# Substitutions in a minibinder against a CheW-like protein

Target, a CheW-like domain-containing protein from Gammaproteobacteria: MDVVQDKVRSLLVPLRDRTLLVPNIAIAELIPWQDLAPVDSAPDWLMGILNWRGYELPVISFEAVRGDARPATDDQTHIAVMNSVRGEQGVPFYALVTAGIPHLARLGEGELQHTGAFDGVAASGELARVQFDNQRAIIPDLDALEALAADYVRQVA

Starting minibinder, 67 residues: HSEKQIGKYVVKKIDGKLYLIYRTKDGKEINPIEVKSLKNLSPILLLVLQLFTKEQKKEFVEFVKSQ

The site was a largely nonpolar surface. Along the binder's first helix, P43 lay against target L112, Q113, H114 and V130, L47 against target V8, L21, V22 and P23, and L51 against target P23 and I25. Binder Q50 hydrogen-bonded to the backbone of target L21 and P140, while binder E29, N31 and P32 ran beside the target's N-terminal segment.

All structures and effects on binding described here were predicted by calculation, and none was measured. Each trial modified the template, meaning the best design up to that point.

## 1. I33L

The substitution I33L left the modelled interface about level with the starting design, which remained the template. Isoleucine at this loop position only grazed target E109, and leucine did the same. Moving the branch point of such a peripheral side chain apparently mattered little.

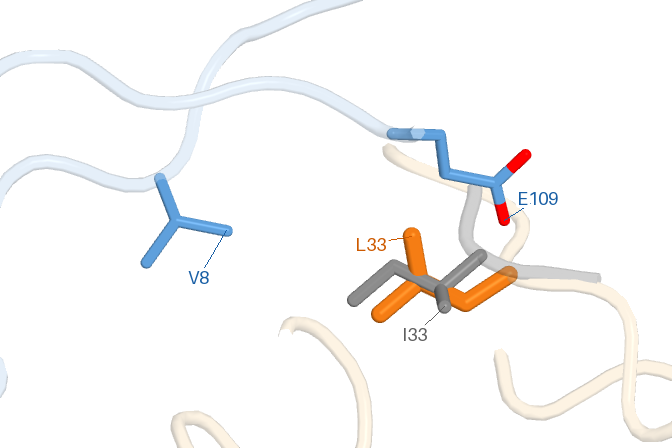
Binder I33L near target V8 and E109, with the old side chain gray, the new one orange and target residues blue. Throughout, dashed lines are the polar contacts of just the one model drawn; the text goes by what most predictions agree on, which may be fewer bonds.

## 2. E34D/F52I

E34D/F52I was disfavored by the calculation and dropped. The shorter aspartate lost the faint contact that binder E34 had with target E109. Binder F52 had brushed target V85 and D143, whereas isoleucine reached only V85. These marginal loop contacts explained little, and the cost could not be assigned to either substitution.

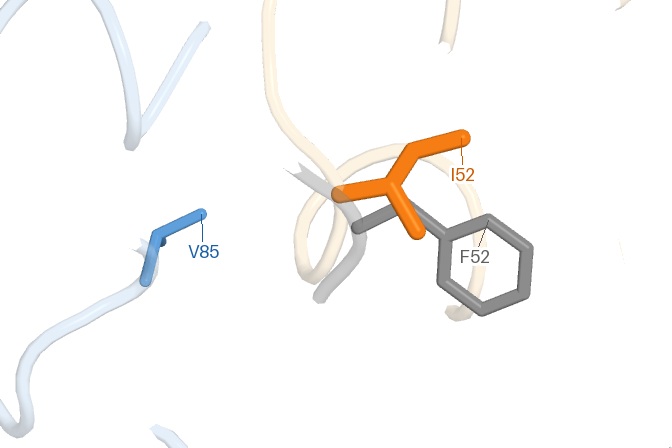
Binder F52I beside target V85.

## 3. P32W/I33Y

With P32W/I33Y the modelled interface deteriorated, so the template stood. Tryptophan exchanged proline's packing against target V3 and Q5 for a backbone hydrogen bond to Q5, and tyrosine settled against target V8. Farther away, hydrogen bonds from binder L41 to target H114 and from binder Q50 to target L21 disappeared. The added bulk may have won local contacts by disturbing the seating of the helix.

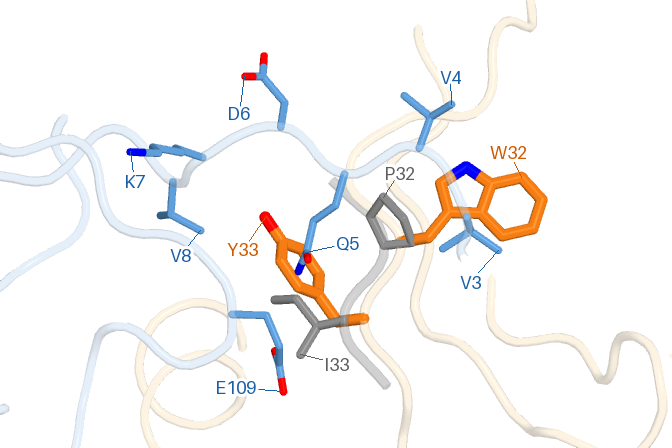
Binder P32W/I33Y with target V3 through V8 and E109.

## 4. L46F

L46F made no appreciable difference to the calculation and was not kept. Leucine in the first helix had skimmed target H114, L127, A128 and I139, and the larger ring pressed against all of them and F118. Binder I30, L41 and K54 gained contacts with target V4, F118 and D143, respectively. However, binder L41 lost its hydrogen bond to target H114, and binder P43 and L47 came away from target V130 and V22. Gains and losses plausibly cancelled.

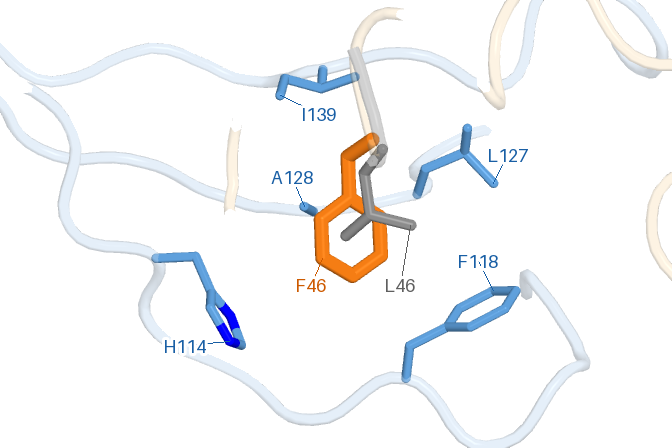
Binder L46F among target H114, F118, L127, A128 and I139.

## 5. N31Y

The calculation was indifferent to N31Y, and the template stayed. Binder N31 had hydrogen-bonded to the backbone of target V4 and D6. Tyrosine gave up those bonds and lay against target D6 and K7, so its broader surface may have compensated for the lost polar interactions.

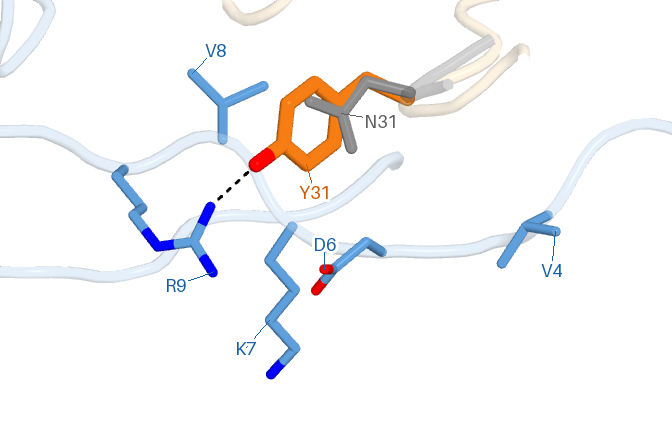
Binder N31Y near target V4, D6, K7, V8 and R9.

## 6. E29K/L47Y

E29K/L47Y was strongly disfavored and discarded. Binder E29 had paired its backbone with target V4, and binder L47 had nestled among target V8, L21, V22 and P23. The variant could not be placed reliably on the target. A large ring with a hydroxyl may have fitted poorly in leucine's nonpolar seat, although the charge reversal at position 29 could also have contributed.

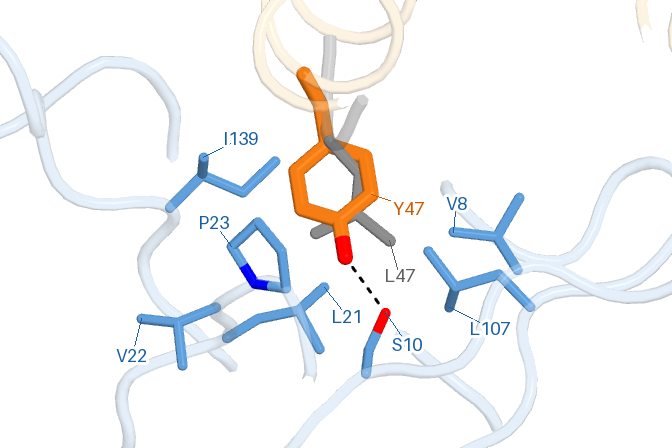
Binder L47Y with target residues including V8, L21, V22 and P23.

## 7. I33H

The modelled interface deteriorated with I33H, which was set aside. Histidine traded a glancing contact with target E109 for one with Q5, and binder P43 lost its packing against target V130. Since leucine had been tolerated here, the position may prefer an aliphatic side chain, perhaps to support the binder's own loop.

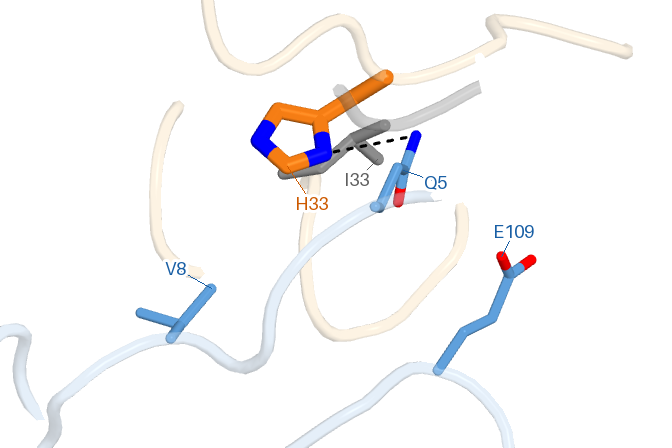
Binder I33H near target Q5, V8 and E109.

## 8. P43I

P43I was favored by the calculation and became the new template. Proline had rested against target L112, Q113, H114 and V130. Isoleucine reached a hydrophobic cluster of target L107, V130 and F132 and formed a main-chain hydrogen bond with target E111. Unlike proline, it offers both a projecting, branched side chain and a backbone NH, either of which could have helped.

The binder also shifted on the target. Its L38 paired with the backbone of target F118, its L41 gave up the bond to target H114 and leaned on F118, and its L46 met target A128. Some of the benefit may have come from this reseating.

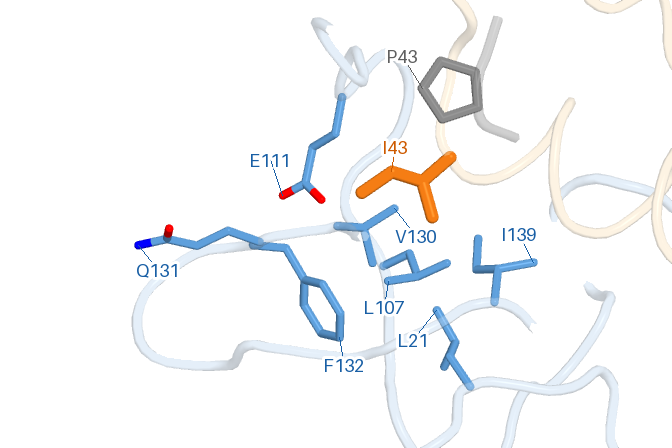
Binder P43I with target residues including L107, E111, V130 and F132.

## 9. Y22L/Q50S

With Y22L/Q50S the modelled interface improved, and both substitutions joined P43I in the template. Binder position 22, on a strand, had no persistent target contact before or after. Binder Q50 had hydrogen-bonded to the backbone of target L21 and P140 and lain against target P23, L127, I139 and L142. Serine made only light contacts there, while binder L47 gained packing against target I139.

A smaller residue may have let the helix settle more snugly, outweighing the lost hydrogen bonds. An effect of L22 within the binder's fold was also possible, so neither substitution could take sole credit.

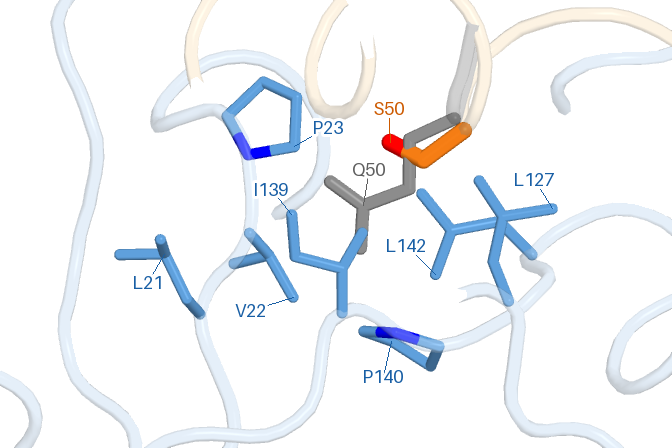
Binder Q50S with target residues including L21, P23, I139, P140 and L142.

## 10. I43N/T53Q

The calculation strongly disfavored I43N/T53Q, and the template was retained. Binder I43 had been surrounded by target L107, E111, L112, V130 and F132, and binder T53 had rested on target R86. No dependable arrangement emerged for the variant. A polar amide in the hydrophobic cluster was a likely cause, though T53Q was not tested separately.

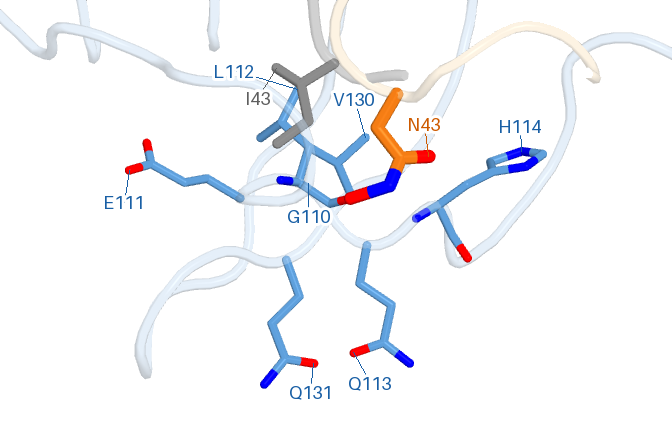
Binder I43N beside target G110 through H114, V130 and Q131.

## 11. E29Y

E29Y was essentially neutral in the calculation and was not adopted. In this template, binder E29 no longer paired with target V4, and tyrosine found no lasting contact either. The position seemed to need neither its charge nor its original shape.

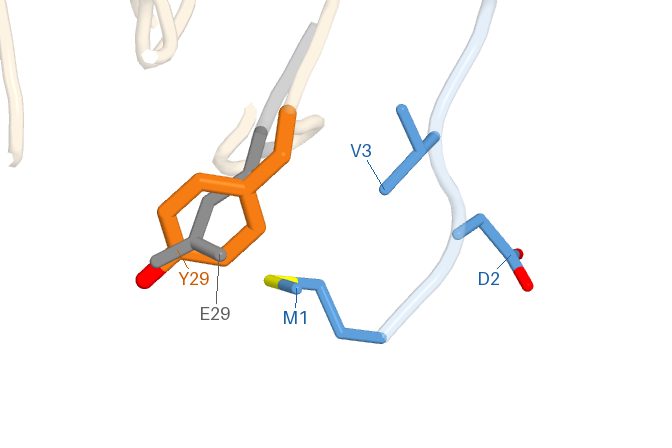
Binder E29Y with target M1, D2 and V3.

## 12. E29F/F52K

The modelled interface deteriorated sharply with E29F/F52K, which was discarded. Binder E29 had been free of steady contacts and F52 had only brushed target D143, yet the variant's placement became uncertain. Because a similar aromatic residue was tolerated at 29, suspicion fell on F52K. The phenylalanine may have supported the binder's own structure, a role its target contacts would not reveal.

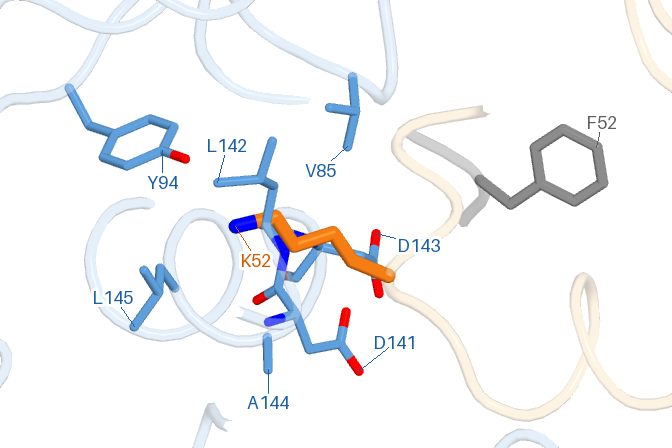
Binder F52K, laid onto the template's pose, near target residues including V85, Y94 and D143.

## 13. N31R/L41I

N31R/L41I left the modelled interface about as good as before, and the template did not change. Arginine turned slight contacts with target Q5 and D6 into a salt bridge with D6. Isoleucine kept leucine's contact with target F118 and added a main-chain hydrogen bond with target Q113, while binder I43 lost its packing against target E111. Polar bonds at an interface's edge compete with water, which may explain the lack of net gain.

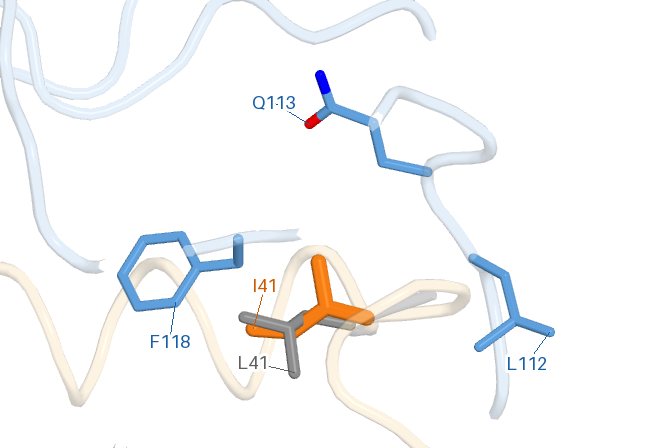
Binder L41I beside target L112, Q113 and F118.

## 14. I43P/S50Q

I43P/S50Q, which restored the starting residues at both positions, was strongly disfavored and not kept. Proline returned to target L112, Q113, H114 and V130, giving up L107 and F132, and glutamine regained its bond to target P140. The binder shifted and recovered contacts with the target's N-terminal segment, but its L41 left target F118 and its L46 left target A128 and I139.

The hydrophobic seating therefore appeared more valuable than the N-terminal contacts. Y22L was still present and evidently could not sustain the improvement alone.

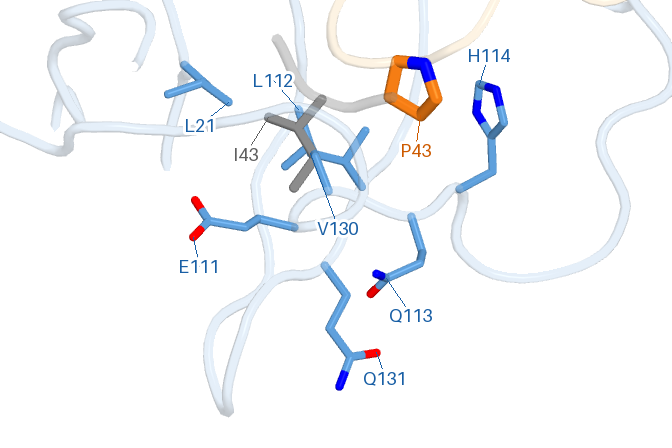
Binder I43P with target residues including L112, Q113, H114 and V130.

## 15. L51V

L51V caused a large deterioration of the modelled interface, so leucine stayed. Binder L51 had sat firmly against target P23 and I25, whereas valine only skimmed P23, V85 and L142. Binder L46 and L47 also lost their packing against target F118 and P23, respectively. Valine is shorter and less comfortable in a helix, and either property could have loosened the neighboring contacts.

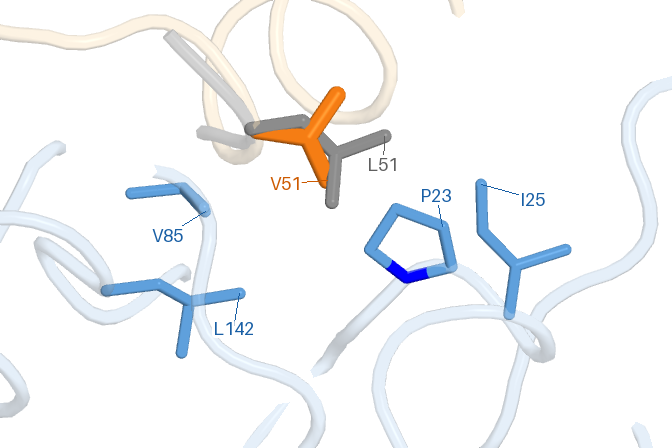
Binder L51V near target P23, I25, V85 and L142.

## 16. V48N/T53D

V48N/T53D was heavily disfavored by the calculation and dropped. Binder V48 had lightly touched target V8, and binder T53 had lain against target R86. Aspartate might have been expected to pair with that arginine, but the variant gave no trustworthy binding geometry. Lost hydrophobicity in the helix or repulsion from nearby target D143 were possible causes that this trial could not separate.

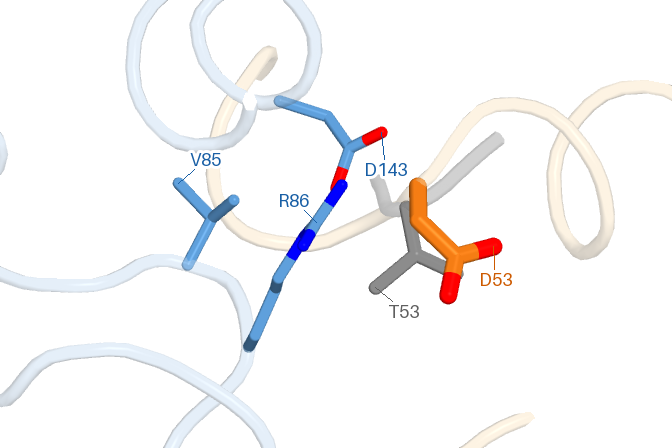
Binder T53D, laid onto the template's pose, with target V85, R86 and D143.

## 17. F52H

With F52H the modelled interface deteriorated severely, and the template stood. Phenylalanine had made only a slight contact with target D143, yet histidine left the binder without a well-defined position. Target contacts did not explain this. Together with the disfavored variants carrying isoleucine or lysine here, it suggested that a large nonpolar ring helps organize the loop between the binder's helices.

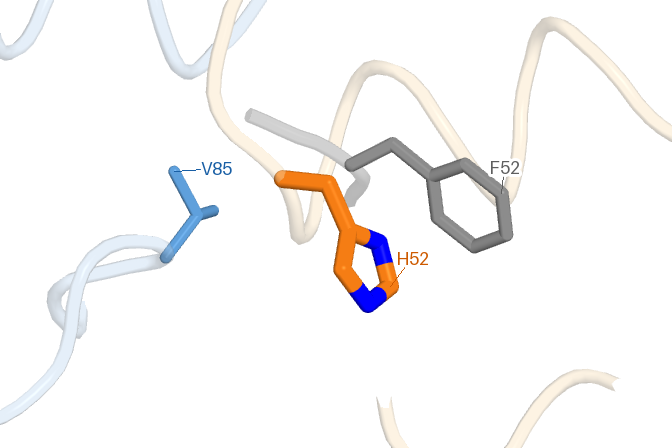
Binder F52H, laid onto the template's pose, beside target V85.

## 18. P32A

P32A was neither favored nor disfavored by the calculation and was not carried forward. Proline had rested against target V3, while alanine merely grazed V3 and Q5. Binder I43 and L46 lost packing against target E111 and F118, respectively, but these changes seemed to cost little.

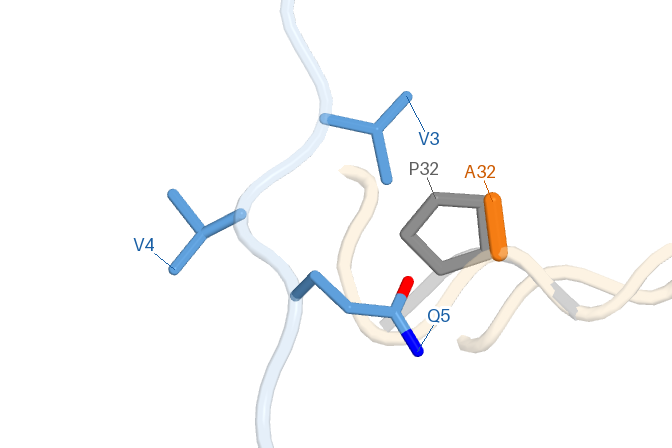
Binder P32A near target V3, V4 and Q5.

## The resulting design and what the target wants

The best design was the template from trial 9, carrying Y22L/P43I/Q50S, and the calculation strongly favored it over the start.

Its sequence: HSEKQIGKYVVKKIDGKLYLILRTKDGKEINPIEVKSLKNLSIILLLVLSLFTKEQKKEFVEFVKSQ

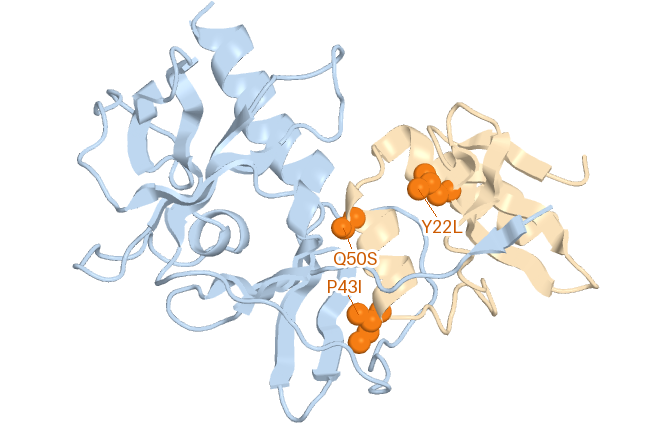
The whole final complex, with the target pale blue, the binder pale orange and side chains that differ from the start as orange spheres.

This confidently predicted interface centered on the binder's first helix. On its flanks, binder L38, L41, L49 and V61 gathered around target F118, binder K54 made a backbone hydrogen bond to target D143, and binder K57 formed a salt bridge with target D141.

The predictions favored an aliphatic helical face: isoleucine at binder position 43 for target L107, V130 and F132, leucine at 47 for the patch around target V8, L21 and P23, and leucine at 51 to reach target P23 and I25. Binder position 46 accepted leucine or phenylalanine. A small serine at 50 was favored in company with L22, and phenylalanine was best retained at 52 despite its scant target contact.

New contacts with the target's N-terminal segment brought no predicted gain. The calculations argued against proline at binder position 43, valine at 51 and histidine at 33 or 52. With less certainty, because the substitutions came in pairs, they also argued against bulky aromatics at 32 and 33, polar groups at 43, 47 or 48, and replacing T53.